Interviewer: The target has a single tryptophan, close to its C-terminus. The protein is a FAS1 domain-containing protein from Pseudomonadota, possibly just one domain of it, and the binder is a nanobody, numbered straight along its chain.

Target: MIMMTNAIEAAGFSVFARMLRTSPFGDLLQSGGPYTIFAPTDAAFSKFPLGAFRTLMEADEQLLRSVAGYHFAAGKVVSARFVGKRIRAVTYSGQSLIIDGRDGLRVNAAIIAQPDVLIGACVVHGIDGVLWPREPEALAR

Starting nanobody: QVQLVESGGALVQPGGSLRLSCAASGFSGEILRVRWYRQAPGKEREWVAGMIVFPGSTSYEDSVKGRFTISRDDARNTVYLQMNSLKPEDTAVYYCNVRSTKQYWGQGTQVTVSS

A model of the two together, with the target as the first chain:
């Protein structure tokens, strides 16, 4: 079932939704969460060179899975839980994010510009940049 | 048609430095990832360093962090591995690996760290 991906698209995260449909994450979304999802806005994707985005989507399933999974953390964590705190969260890529609410809301270097979009059992935080994992060490072999 | 040519491997003393190069040509798609691997005699090939070309994010195996630096010269289509503070355990054949529509490997360059 891909109803979550349709709801993310309807909330205005169209490019991110397409990335999720193309990734192997569709099956994990069917298992249902709850998730905290850091969704780049469509404008955030404008920084991604089009040829590199197309090659990622078509040819590099391992990297696509890692990038997509890096936007998901377990549990439903609304933005109020970040205020005044600096939190390390493990993502579904296996790498961690730093969520920093001590001076505005950030995840890594990205600004959380559209917090607390509630979709079913999940919360989506709209962000102004794509989150990039480090090269996945174990999967590079 | 696609070619990866490594160079820069040498014999050096412990504490020395080397810069490995990997010249890439003949690619039809965008290069997404570049990596260095190494293989010591009798051991399995191991990942050393990697770069996701856009946005340029880098990663390193723990034993080389702070000593090795991966970089890329877009104008020359060449990937580098700067290796500082070399140790005998860094002795290996070093391989360049590039991901585009497929993975491609170079032939390797020998690095030997010995007094």
């Amino acid at each position: 079932m891909i109803m979550m991906t349709n709801a993310i698209e309807a909330a205005g995260f169209s490019v991110f939704a397409r990335m999720l449909r193309t990734s192997p994450f569709g099956d994990l979304l069917q298992s249902g969460g709850p998730y905290t999802i850091f969704a780049p806005t469509d404008a955030a994707f404008s920084k991604f060179p089009l040829g590199a985005f197309r090659t990622l989507m078509e040819a590099d399933e391992q990297l696509l899975r890692s990038v997509a999974g890096y936007h998901f953390a377990a549990g439903k964590v609304v933005s109020a839980r970040f205020v005044g705190k600096r939190i390390r969260a493990v993502t579904y890529s296996g790498q961690s994010l730093i969520i920093d609410g001590r001076d505005g809301l950030r995840v890594n270097a990205a600004i959380i510009a559209q917090p607390d979009v509630l979709i079913g059992a999940c919360v989506v935080h709209g962000i102004d940049g794509v989150l990039w994992p480090r090269e996945p060490e174990a999967l590079a072999r | 048609q696609v070619q990866l040519v490594e160079s820069g491997g040498a014999l050096v003393q412990p504490g020395g430095s080397l810069r490995l190069s990997c010249a890439a040509s003949g690619f039809s798609g965008e290069i997404l990832r570049v990596r260095w691997y190494r293989q010591a005699p009798g051991k399995e090939r191991e990942w050393v360093a990697g770069m996701i070309v856009f946005p340029g994010s880098t990663s390193y195996e723990d034993s080389v962090k702070g000593r090795f630096t991966i970089s890329r010269d877009d104008a020359r289509n060449t990937v580098y591995l700067q290796m500082n503070s070399l140790k005998p355990e860094d002795t290996a054949v070093y391989y360049c690996n590039v991901r585009s529509t497929k993975q491609y490997w170079g032939q390797g360059t020998q690095v030997t760290v010995s007094s």

Designer: Every structure and binding effect here is computed, not measured. Each trial makes swaps in the template, meaning the best design so far.

Interviewer: The starting nanobody has no reliably predicted position on the target, so no contacts can be assigned. Do R35K in CDR1, F54I in CDR2 and T101W in CDR3 damage the interface?

Designer: Yes, binding likely suffers. The placement stays uncertain, so contacts can't explain why.

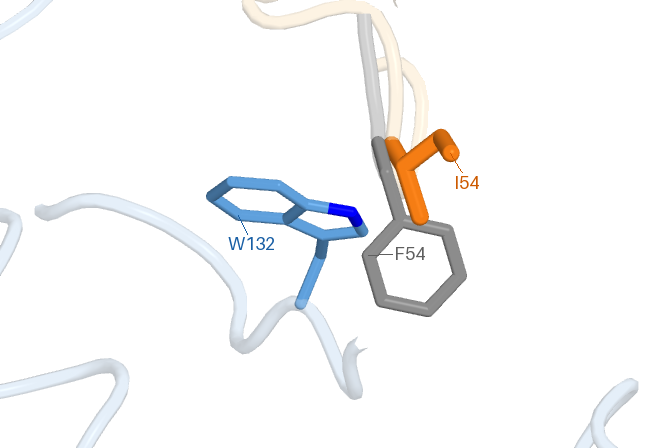
F54I near target W132, with the old binder overlaid on the new pose, the old side chain gray, the new one orange and target residues blue. The close-ups each come from a single predicted structure, whose polar contacts are dashed; the discussion ignores those that don't recur across predictions.

Interviewer: Are E30P and R33E in CDR1, with R99Y in CDR3, a favourable change?

Designer: No, they are predicted to be unfavourable. They remove two positive charges and stiffen a loop, but without a dependable pose I can't single out a cause.

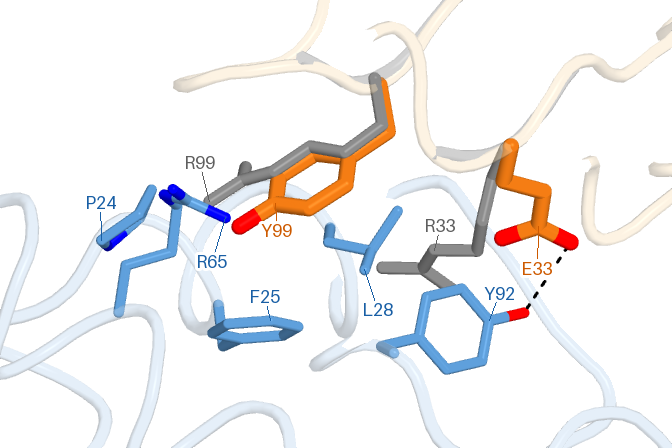
R33E and R99Y with target P24, F25, L28, R65 and Y92, the old binder overlaid on the new pose.

Interviewer: Do F54V, P55I and S57Y, all in CDR2, impair binding?

Designer: Yes, predicted binding is impaired. The reshaped loop still leaves the nanobody without a settled position.

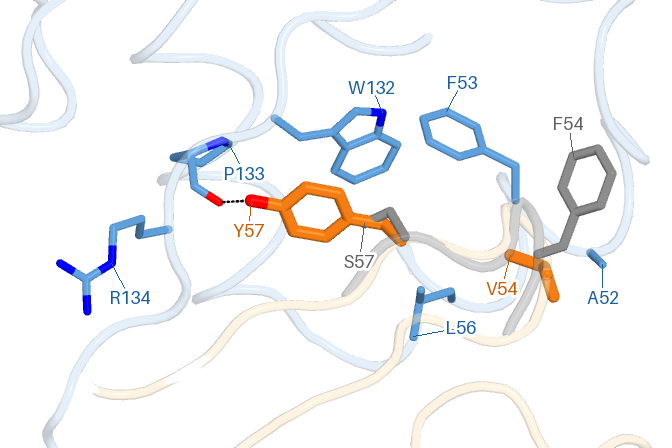
F54V and S57Y with target A52, F53, L56, W132, P133 and R134, the old binder overlaid on the new pose.

Interviewer: With E30Q alone, does the binder hold on any differently?

Designer: Not really; the prediction is about the same, and the template stays. The neutral glutamine does rest against G51 and A52 in a target helix, with a backbone hydrogen bond to target T55, but these contacts bring no clear gain.

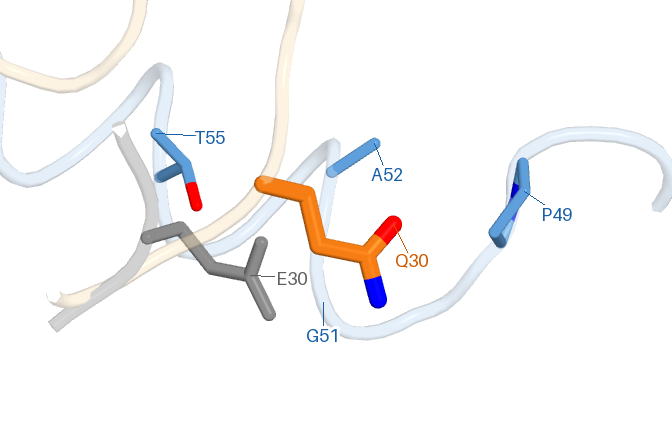
E30Q with target P49, G51, A52 and T55.

Interviewer: Take E30D with the CDR2 swaps G50P and S57A, again with no known contacts to lose. Favourable or unfavourable?

Designer: Unfavourable, by prediction, and the placement is unresolved. Proline might strain a backbone that had glycine's freedom, but the swaps can't be separated.

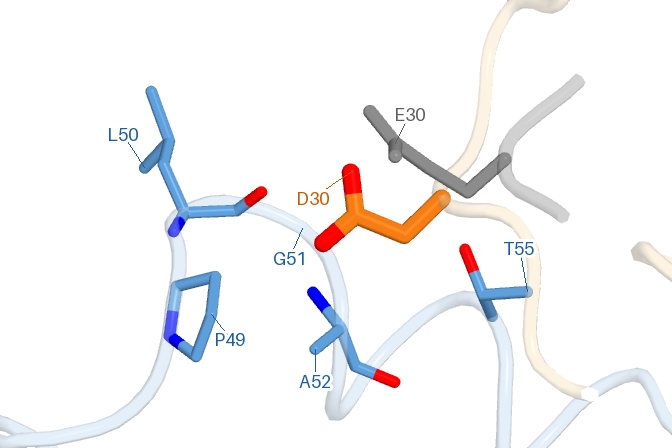
E30D with target P49, L50, G51, A52 and T55.

Interviewer: Does S57V by itself, on that same unplaced nanobody, damage the interface?

Designer: No, it likely benefits binding, and this becomes the template. The valine only grazes W132, P133 and R134 in the target's C-terminal loop. Its branched, nonpolar side chain may suit that surface, though such light contact is a thin explanation.

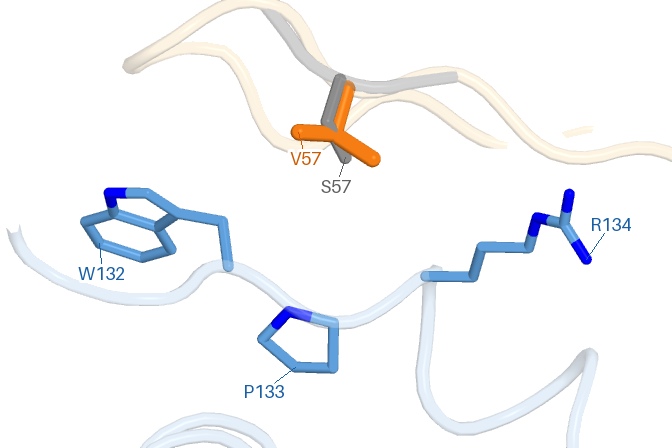
S57V with target W132, P133 and R134.

Interviewer: Binder E30 now lies against target G51 and A52, and binder I52 in CDR2 against target L63, W132 and E135. Are E30P and I52T a favourable pair?

Designer: No, they are predicted to be strongly unfavourable, and the pose becomes unreliable. Threonine offers the tryptophan less nonpolar surface, while proline constrains CDR1 and removes a backbone NH. Either could be responsible.

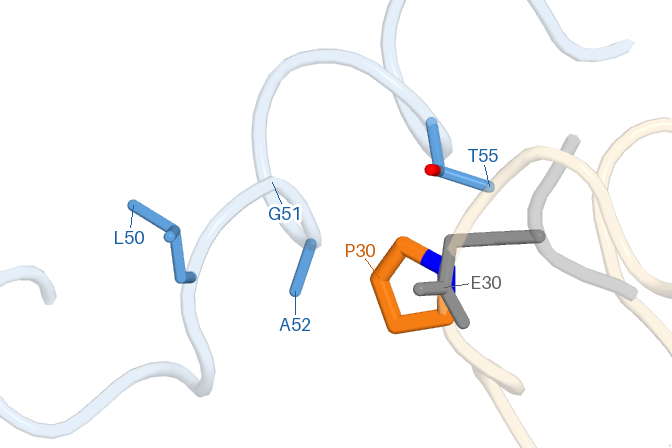
E30P with target L50, G51, A52 and T55.

Interviewer: Binder G29 in CDR1 has no lasting contact with the target. Does G29S impair binding?

Designer: No, it greatly improves predicted binding and is carried forward. The serine meets target T55 and the nanobody repositions. Binder L32 reaches target W132, while binder R35 and framework Y37 reach target P136. In exchange, binder L32 and R33 leave target D60, breaking the arginine's salt bridge, and R33 loses its hydrogen bond to target Q62. Replacing a flexible glycine may steady CDR1 in a shape that fits better.

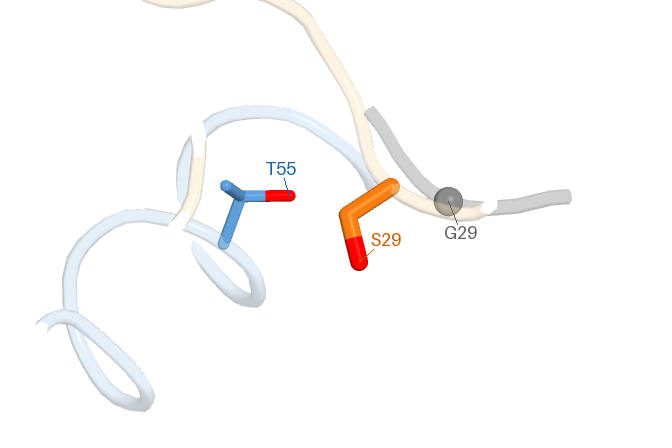
G29S with target T55.

Interviewer: Binder V57 sits against target R134. If V57S brings the serine back, is the hold any different?

Designer: Yes, the model loses much of its hold, so valine stays. Serine hydrogen-bonds to the backbone of target P133, but the nanobody moves, and binder L32, R35 and Y37 lose their new contacts with target W132 and P136. Serine probably offers the arginine too little to keep that arrangement.

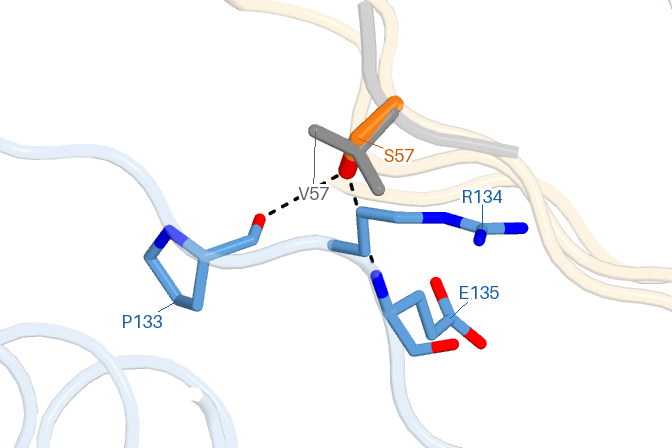
V57S with target P133, R134 and E135, the old binder overlaid on the new pose.

Interviewer: Binder L32 nestles among target A52, T55, L56 and W132, while S100 in CDR3 skims target T55 and L63. Are L32Y and S100K favourable or unfavourable?

Designer: Very unfavourable in the prediction, with no trustworthy pose left. Both side chains grow, so I suspect crowding between the target's helix and its tryptophan, though neither swap is tested alone.

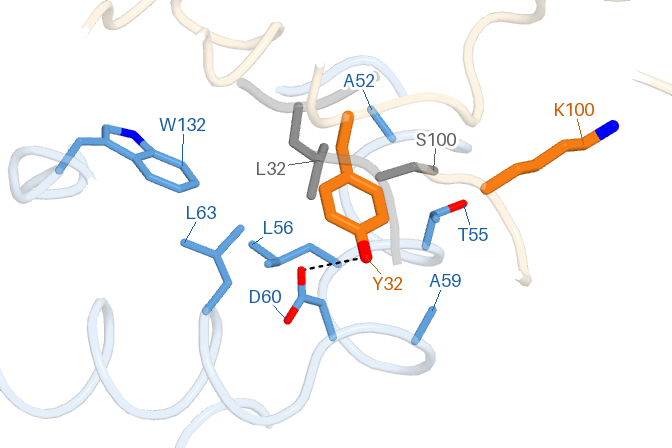
L32Y and S100K with target A52, T55, L56, A59, D60, L63 and W132.

Interviewer: Binder R33 only brushes target L63, and binder P55 makes no consistent contact. Do R33Y and P55Q damage the interface?

Designer: No, they likely benefit binding, and both join the template. The tyrosine lies against target W132 and P136 and hydrogen-bonds to W132 and the backbone of P133. The glutamine just reaches W132. Binder R35 gains a salt bridge to target E137, binder E30 a hydrogen bond to target A52's backbone, and binder I52 contact with target R134. Binder S29, L32 and F54 let go of target T55, L56 and K47, respectively. An aromatic ring with a hydroxyl plausibly suits this loop's rings and exposed backbone, but this trial can't divide the credit.

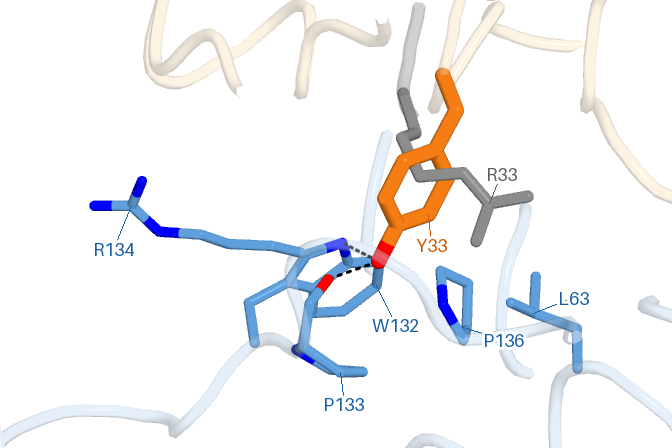
R33Y with target L63, W132, P133, R134 and P136.

Interviewer: Binder E30 touches target G51 and hydrogen-bonds with A52 and T55. Binder V34 in CDR1 has no regular contact, and V57 leans on target R134. Are E30D, V34M and V57D a favourable change?

Designer: Yes, they are predicted to be favourable, and all are kept. D30 preserves the glutamate's contacts, M34 stays out of the interface, and D57 forms a salt bridge with target R134. Binder Q103 also gains a hydrogen bond to target Q62. The charge pairing is a tempting explanation, but it isn't isolated. E30D featured in an earlier losing combination, so context matters.

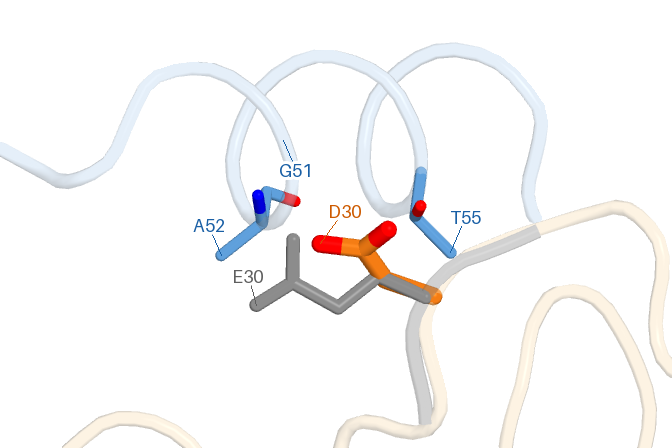
E30D with target G51, A52 and T55.

Interviewer: Binder D30 has those same helix contacts, and L32 touches target A52, T55 and W132. Do D30A and L32P impair binding?

Designer: Yes, predicted binding is badly impaired. Alanine stays by the helix but loses the hydrogen bond to target A52's backbone, and proline keeps only target T55 and W132. Binder Y33 and Q103 lose their hydrogen bonds to target W132 and Q62, and binder Y37 leaves target P136. A missing carboxylate or a distorted CDR1 could each loosen the wider interface.

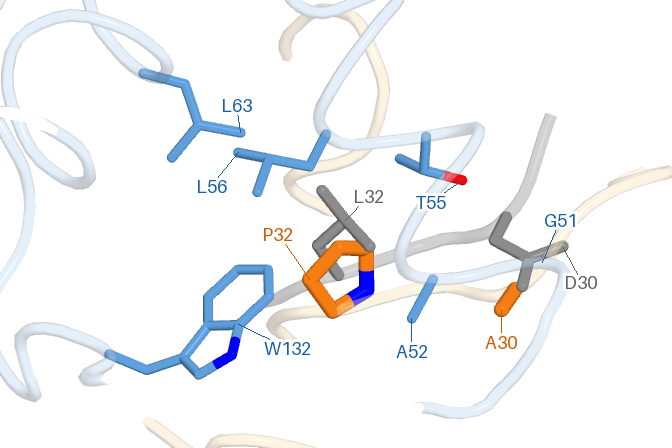
D30A and L32P with target G51, A52, T55, L56, L63 and W132.

Interviewer: Binder Y33 rests on target W132, hydrogen-bonding to it and to the backbone of P133. Does Y33R change the hold?

Designer: Yes, the predicted hold is far weaker. Arginine makes only glancing contact with target L63. Binder S59 loses its hydrogen bond to target R134's backbone, though binder D30 gains contact with target A52. This lone reversal shows that the template depends on the tyrosine, probably for both its ring and its hydroxyl.

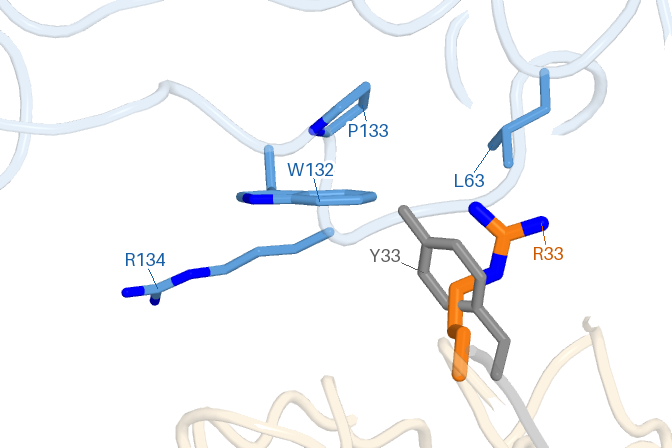
Y33R with target L63, W132, P133 and R134.

Interviewer: Binder S29 is now in faint contact with target T55 and E58. Is S29F favourable or unfavourable?

Designer: Neither; it looks neutral in the prediction, so serine stays. The ring spreads over target R54, T55 and E58, and binder Y37 and W105 reach target L139, without a clear benefit. Since such different side chains fare alike, having something other than glycine here may be what counts.

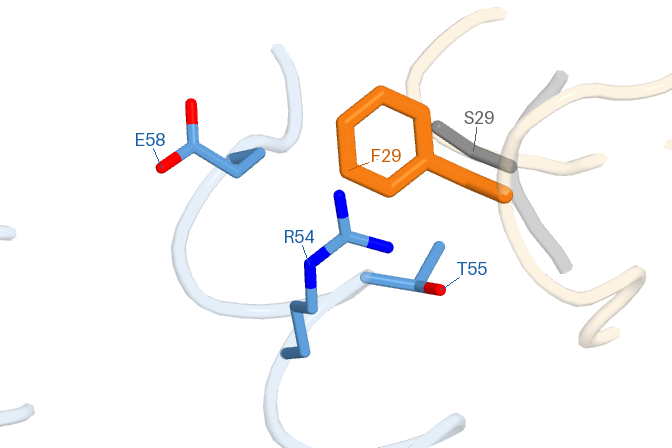
S29F with target R54, T55 and E58.

Interviewer: Which design comes out best overall?

Designer: The one carrying G29S, E30D, R33Y, V34M, P55Q and S57D, that last change arriving by way of valine. It is predicted to bind far better than the start, with a confidently modelled interface.

Final nanobody: QVQLVESGGALVQPGGSLRLSCAASGFSSDILYMRWYRQAPGKEREWVAGMIVFQGDTSYEDSVKGRFTISRDDARNTVYLQMNSLKPEDTAVYYCNVRSTKQYWGQGTQVTVSS

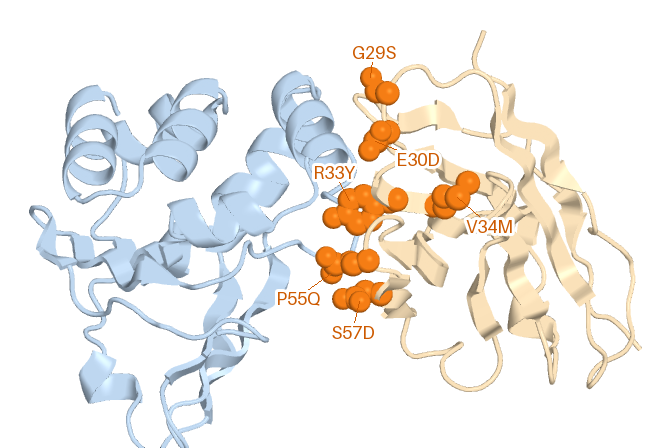
The whole final complex, with the target pale blue, the binder pale orange and side chains that differ from the start as orange spheres.

Interviewer: What does this target want from a binder?

Designer: The predictions favor surrounding target W132 with nonpolar and aromatic side chains: binder L32, I52, F54 and, best supported, the hydrogen-bonding Y33. F54 also covers target F48, P49 and A52, while framework Y37 and W47 cover target P136.

Around that core, they favor complementary charges. Binder D57 pairs with target R134, binder R35 with target E137, and binder R99 with target D60 and E137. Binder D30 hydrogen-bonds to the target's helix, with further hydrogen bonds from binder S59, Q103 and the backbone of T101. Several of these residues are never varied alone, so their roles rest on modelled contacts.

On the binder, the predictions argue against glycine at 29, arginine at 33 and serine at 57. More tentatively, since these come in combinations, they discourage proline at 30 or 32, extra bulk at 32 and 100, and a small polar residue at 52.